# A nanobody against a helix of a YciI family protein

The surface this nanobody covers is a short, alanine-rich helix and the residues just beyond it, on a YciI family protein from Alphaproteobacteria. The structures and binding effects described here are a model's computed estimates, not measurements.

Target sequence: MLFAVTLLDRPGADALRDATSAAHRDFVAAHAARMLLGGPLTDESGTRNIGSLIILEARTEAEARALLTEEPYCKAGVFEQVILRPFRPVLHNPELI

Starting nanobody: QVQLQESGGGLVQAGGSLRLSCAASGITISGNAMAWYRQTPGKQRERIAIIYSGGGTDYVDSVKGRFTISRDDAKNTMYLQMNSLIPEDTAVYYCNLIVFTDNRYRFFWGRGTQVTVSS

Numbering runs sequentially along each chain, without an antibody scheme. At the start, the binder's CDR2 loop lies against the target's Asp26, Ala29 and Ala30. Its CDR3 loop reaches the target's Arg25, Val28, Ala29 and Ala32, while its framework touches the target's Ala30 and Ala33. Every mutation is made in the binder and judged against the running best, initially the starting design.

## CDR2 and CDR3 along the helix

Compared with the running best, does leucine in place of Tyr52 in CDR2 improve binding?

Result: Yes, predicted binding improves, and this mutant becomes the running best. Tyrosine rested on the target's Asp26 and Ala30, whereas leucine keeps only Ala30. The binder's Tyr37, Arg47 and Ile50 also lose some packing. A compact hydrophobic side chain may suit this alanine surface, but the contacts alone do not explain the gain.

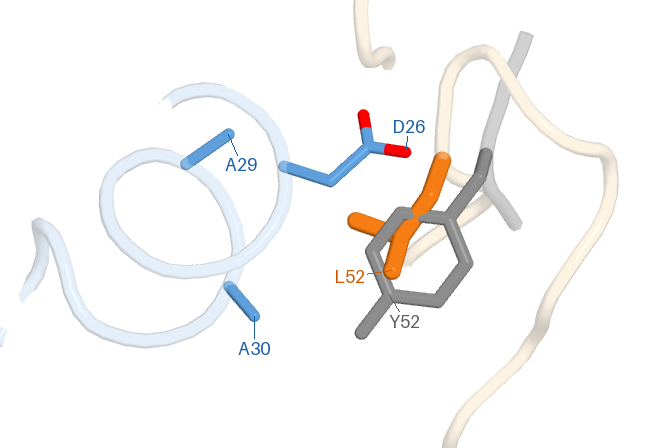
Leucine in place of Tyr52, with the old side chain gray, the new one orange and the target's Asp26, Ala29 and Ala30 blue. In every panel, a dashed line is a polar contact in that particular model; the text goes by what most predictions agree on, which may be fewer bonds.

What happens to binding with asparagine in place of Ser53 in CDR2?

Result: It likely stays put, so serine remains. Serine forms a hydrogen bond with the target's Asp26, which asparagine only grazes. That bond seems to contribute little.

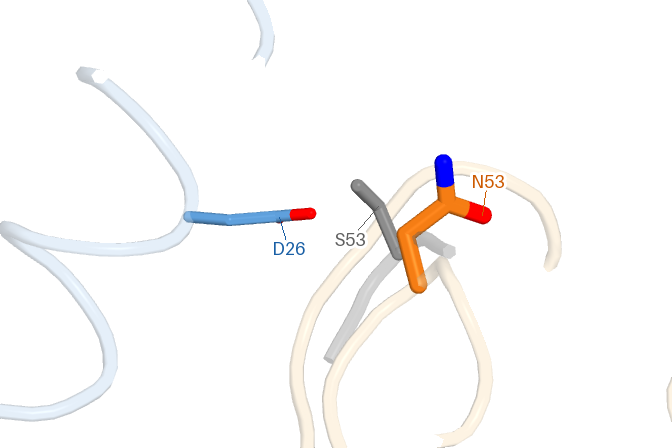
Asparagine in place of Ser53, beside the target's Asp26.

Is binding preserved with phenylalanine in place of Ile98 in CDR3?

Result: It is predicted to be preserved and improved, and Phe98 joins the running best. Isoleucine touched only the target's Ala29, but the ring spans Val28, Ala29 and Ala32, plausibly burying more of this nonpolar patch. New hydrogen bonds also link the binder's Arg47 to the target's Ala29 backbone, and the binder's Gly54 backbone to the target's Asp26.

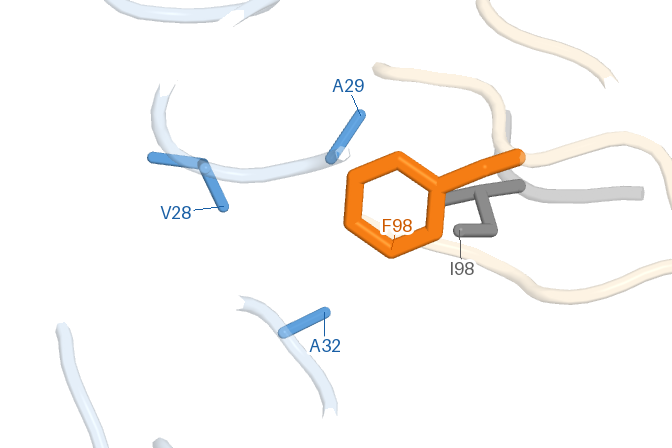
Phenylalanine in place of Ile98, with the target's Val28, Ala29 and Ala32.

Does valine in place of Tyr105 in CDR3 improve on the running best?

Result: No, predicted binding declines, and tyrosine stays. Its ring lies against the target's Arg25 and Val28, while valine makes no lasting contact, probably for lack of reach. The binder's Phe100 picks up Val28 without making good the loss.

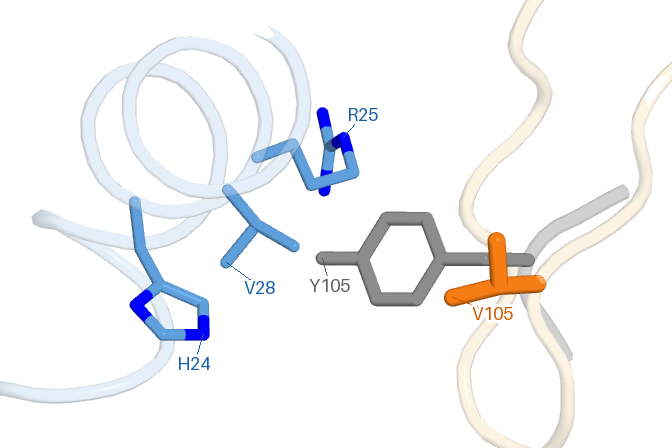
Valine in place of Tyr105, with the target's His24, Arg25 and Val28.

## CDR2 over the middle of the helix

What happens to binding with arginine in place of Leu52?

Result: It likely falls sharply, so leucine is kept. In the running best, leucine now contacts both Asp26 and Ala30 of the target. With arginine, the model cannot place the binder reliably. Pairing with Asp26 might seem attractive, but a long, charged side chain probably fits this close packing poorly.

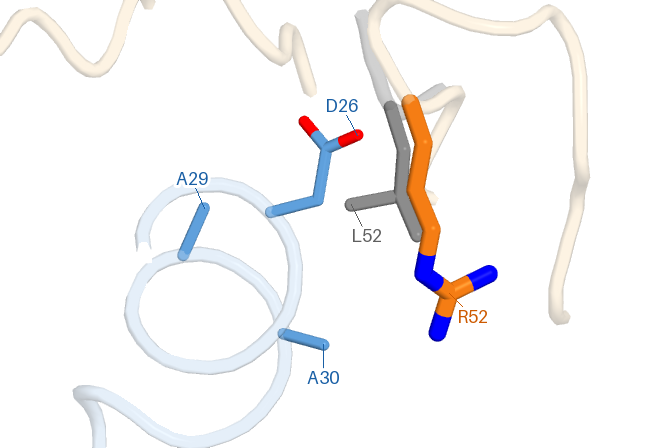
Arginine in place of Leu52, with the target's Asp26, Ala29 and Ala30.

Is binding preserved with asparagine in place of Ser53, now that Phe98 is present?

Result: Yes, it is essentially preserved in the prediction, and serine again stays. Serine now bonds to the target's Asp26 through both backbone and side chain. Asparagine retains the backbone hydrogen bond, which may be all this position needs.

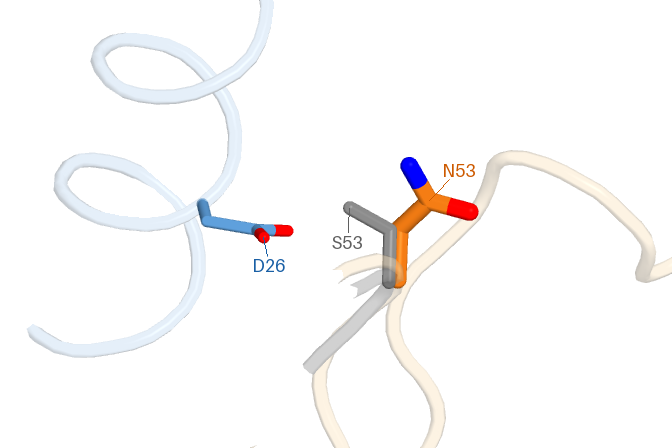
Asparagine in place of Ser53 in the Phe98 design, beside the target's Asp26.

Does proline in place of Leu52 bind better than the running best?

Result: No, predicted binding declines steeply, and the mutation is dropped. Leucine's packing on the target's Asp26 and Ala30 gives way to an uncertain binding arrangement. Proline is nonpolar too, but it is shorter and constrains the backbone, so it may distort CDR2.

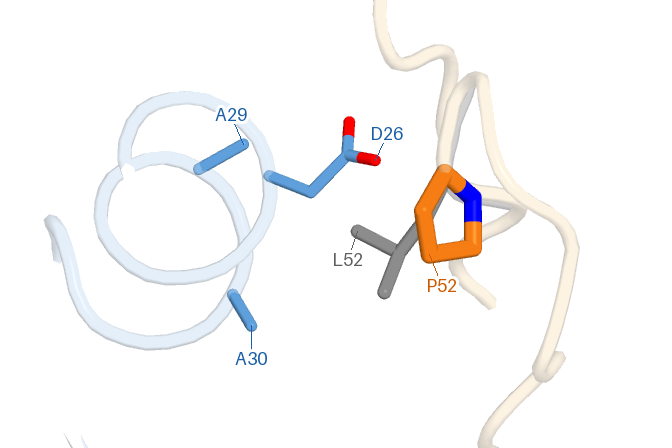
Proline in place of Leu52, with the target's Asp26, Ala29 and Ala30.

What happens to binding with aspartate in place of Ile50 in CDR2?

Result: It likely drops a long way, so isoleucine remains. Isoleucine sits on the target's Ala29, whereas the mutant has no dependable placement. An alanine methyl group offers a carboxylate no partner, so burying the charge there is presumably costly.

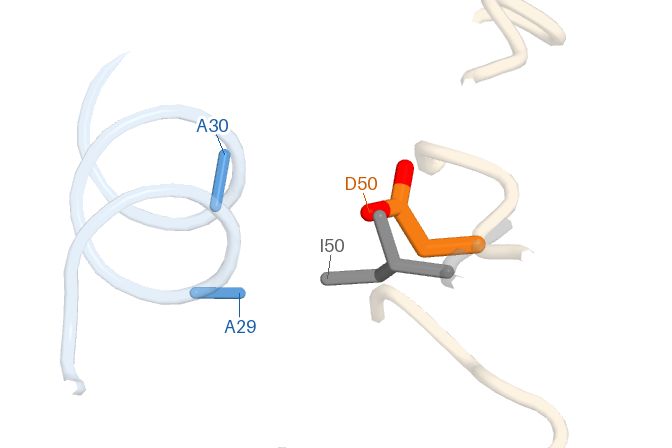
Aspartate in place of Ile50, with the target's Ala29 and Ala30.

## CDR1 and the CDR3 flank

Is binding preserved with glycine in place of the binder's Ala33 in CDR1?

Result: No, it is predicted to be greatly reduced, and alanine stays. Alanine only brushes the target's Ala29, yet with glycine the complex becomes uncertain. So light a contact hardly explains this, though the methyl group may help hold the binder's loops in shape.

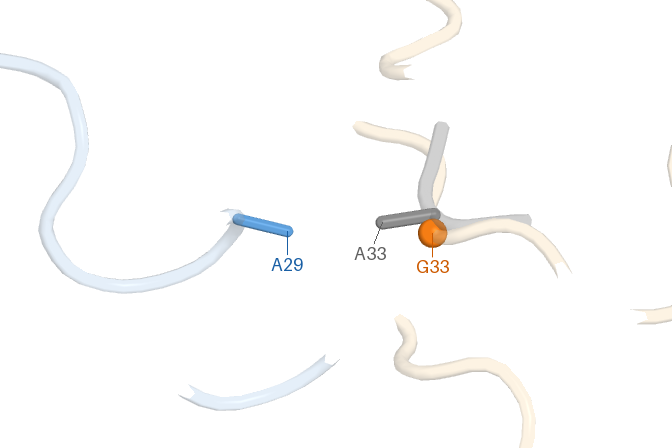
Glycine in place of the binder's Ala33, near the target's Ala29.

Does alanine in place of Tyr105 improve binding over the running best?

Result: No, predicted binding declines severely, and tyrosine is retained. The ring that covered the target's Arg25 and Val28 is gone, and no convincing complex emerges. As with valine, a small side chain appears unable to cover that surface.

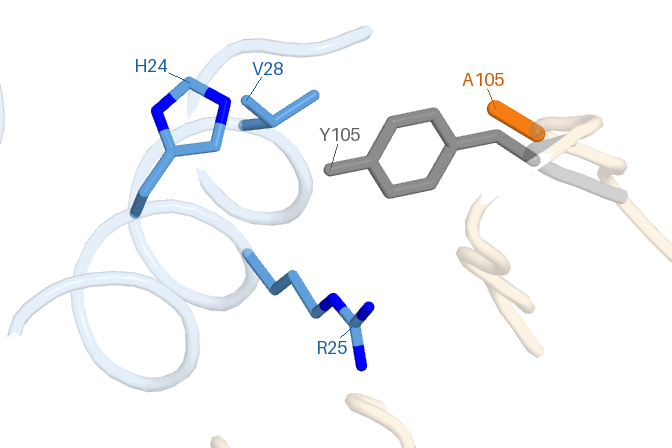
Alanine in place of Tyr105, with the target's His24, Arg25 and Val28.

What happens to binding with proline in place of Phe107 in CDR3?

Result: It likely goes up, and Pro107 enters the running best. Phenylalanine leaned on the target's Ala32, while proline has no consistent contact with the target. The contacts therefore do not account for the gain. One possibility is that proline stiffens CDR3 in a useful shape.

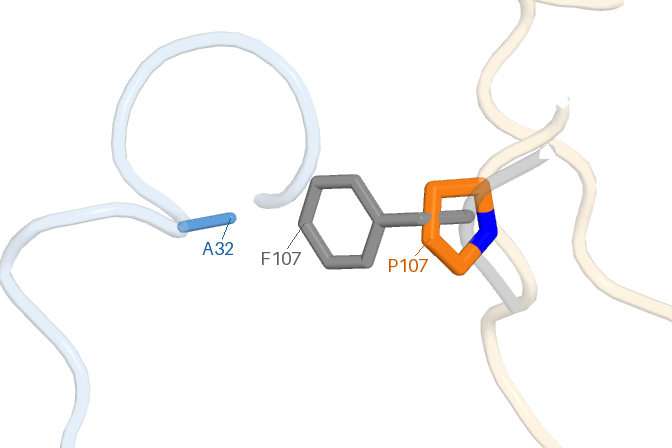
Proline in place of Phe107, near the target's Ala32.

Is binding preserved with arginine in place of Tyr105?

Result: No, it is predicted to be much weaker, so the mutation is discarded. Tyrosine's packing on the target's Arg25 and Val28 is replaced by no trustworthy arrangement. Arginine has length but no aromatic ring, and its charge may be repelled by Arg25.

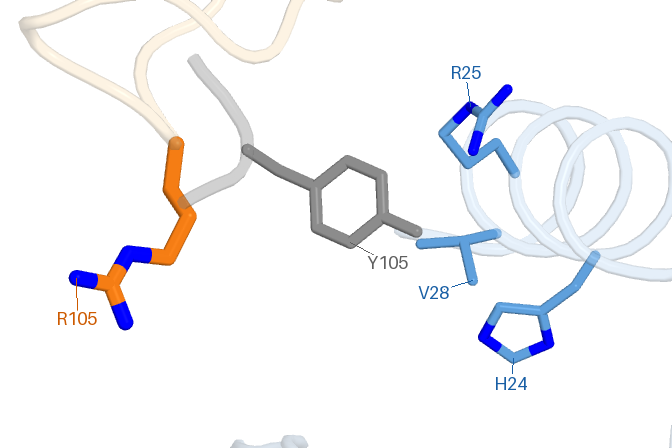
Arginine in place of Tyr105, laid onto the earlier design's pose, with the target's His24, Arg25 and Val28.

Against the running best, does methionine in place of Tyr105 improve binding?

Result: No, predicted binding declines sharply, and tyrosine stays. Methionine still touches the target's Arg25 and Val28. However, the binder's Arg47 loses its hydrogen bond to the target's Ala29 backbone, and the binder's Phe98 leaves Val28. A flexible chain can reach the same residues but may not brace the interface as a flat ring does.

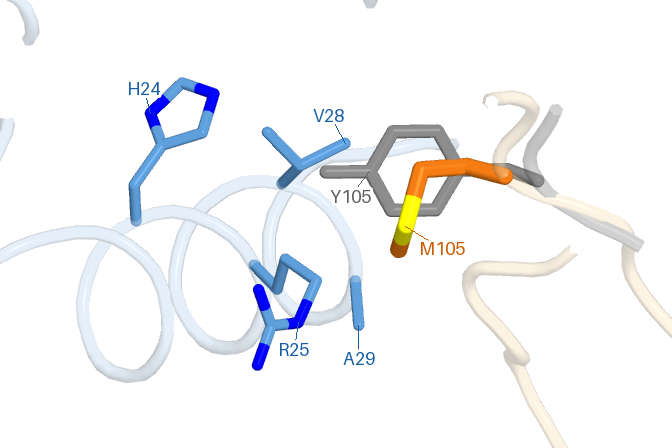
Methionine in place of Tyr105, with the target's His24, Arg25, Val28 and Ala29.

## From the helix's end back to Arg25

What happens to binding with tyrosine in place of Ile50?

Result: It likely goes down, so isoleucine is kept. Isoleucine rests on the target's Ala30 in the running best. Tyrosine adds the target's His31, but the binder shifts, bringing its own Ala33 against the target's Asp26 and Ala30. The binder's Arg47 and Gly54 lose their hydrogen bonds to Ala29 and Asp26 respectively, and its Phe98 slips off Val28. The ring seems too bulky for the original fit.

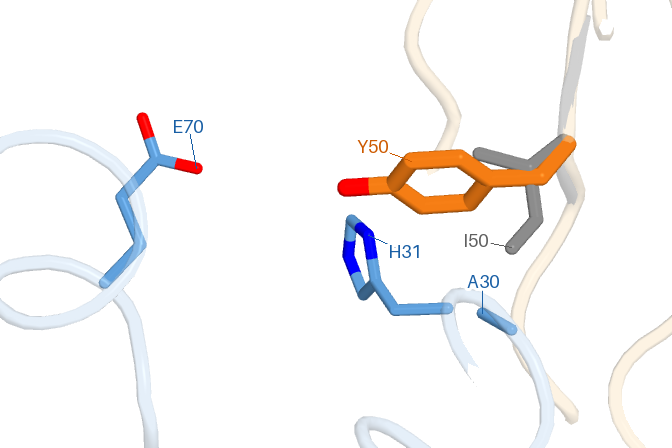
Tyrosine in place of Ile50, with the old binder laid onto the new pose, beside the target's Ala30, His31 and Glu70.

Is binding preserved with tryptophan in place of Phe98?

Result: No, predicted binding is reduced, and phenylalanine remains. Tryptophan keeps the target's Ala29 and Ala32 but misses Val28. The hydrogen bonds that arrived with Phe98, from the binder's Arg47 and Gly54, also disappear. With isoleucine apparently too small and tryptophan too large, this spot seems sized for a single ring.

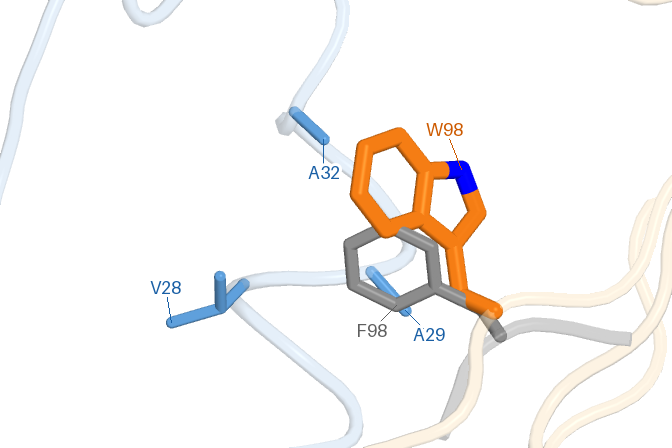
Tryptophan in place of Phe98, with the target's Val28, Ala29 and Ala32.

Does glutamate in place of Tyr105 improve on the running best?

Result: No, predicted binding declines steeply, and the mutation is set aside. Tyrosine covered the target's Arg25 and Val28, but the glutamate mutant cannot be positioned with confidence. A possible salt bridge to Arg25 is apparently no substitute for aromatic packing.

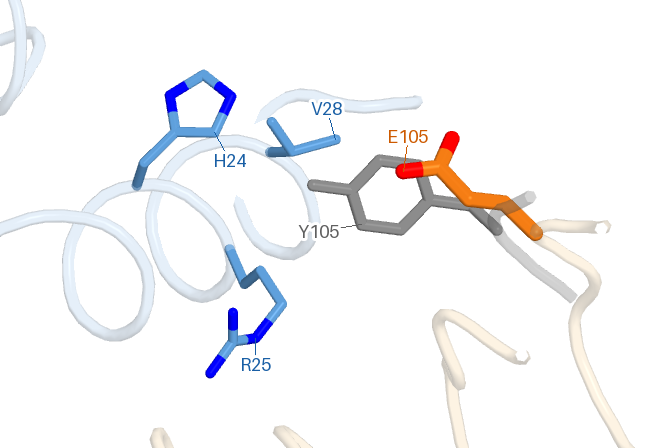
Glutamate in place of Tyr105, laid onto the earlier design's pose, with the target's His24, Arg25 and Val28.

## CDR1 and CDR2 around Asp26

What happens to binding with arginine in place of the binder's Ala33?

Result: It likely falls a great deal, so alanine stays. Alanine just skims the target's Asp26 and Ala29, and arginine leaves the complex poorly defined. Together with the glycine mutant, this suggests a tight space that suits a methyl group.

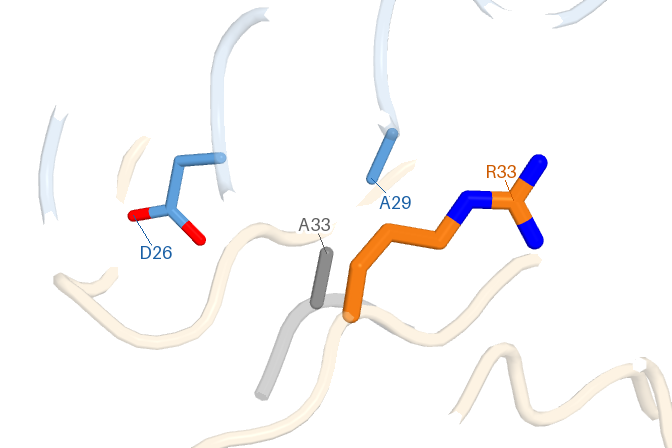
Arginine in place of the binder's Ala33, with the target's Asp26 and Ala29.

Is binding preserved with leucine in place of Gly54 in CDR2?

Result: It is preserved and improved in the prediction, and Leu54 is carried forward. Glycine offered only a backbone hydrogen bond to the target's Asp26. Leucine keeps that bond and also settles onto the target's Ala22 and Ala23, probably helping by extending nonpolar contact along the helix.

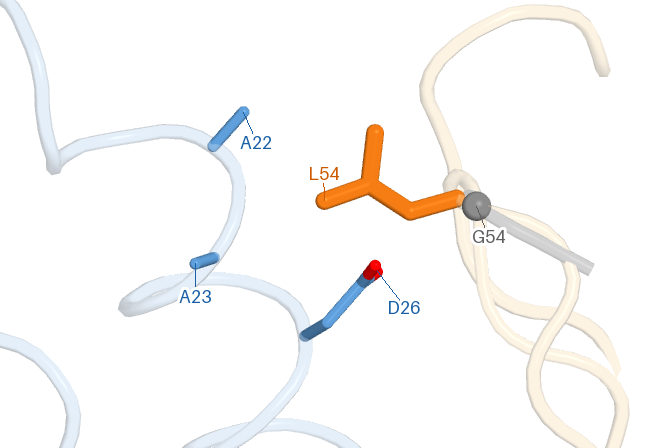
Leucine in place of Gly54, with the target's Ala22, Ala23 and Asp26.

## What this target wants

The best design overall carries Leu52, Leu54, Phe98 and Pro107. It is predicted to bind far better than the starting nanobody, through a confidently modelled interface.

Final nanobody: QVQLQESGGGLVQAGGSLRLSCAASGITISGNAMAWYRQTPGKQRERIAIILSLGGTDYVDSVKGRFTISRDDAKNTMYLQMNSLIPEDTAVYYCNLFVFTDNRYRPFWGRGTQVTVSS

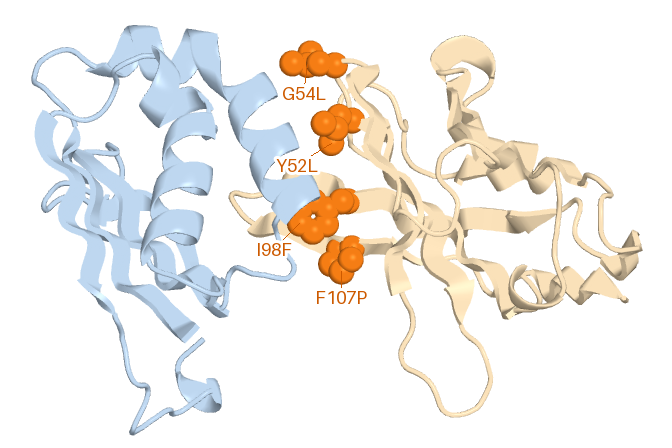
The whole final complex, with the target pale blue, the binder pale orange and the side chains that differ from the start as orange spheres.

The predictions favor nonpolar side chains sized to the helix. In CDR2, that means Ile50 on the target's Ala30, Leu52 against Asp26, and Leu54 over Ala22 and Ala23. In CDR3, they favor single aromatic rings: Phe98 across the target's Val28, Ala29 and Ala32, and Tyr105 on Arg25 and Val28. The binder's Phe100, never varied, also rests on Arg25.

Hydrogen bonds complete the modelled interface. The backbone at binder positions 53 and 54 engages the target's Asp26, with serine or asparagine acceptable at 53. The binder's Arg47, also never varied, bonds to the backbone of the target's Ala29 and Ala30. Alanine at binder position 33 and proline at 107 are favored despite little or no direct contact.

The predictions argue against the charged residues tried at binder positions 33, 50, 52 and 105, even where an opposite charge lies nearby. They also disfavor glycine at 33, proline at 52, oversized rings at 50 and 98, and giving up the aromatic ring at 105.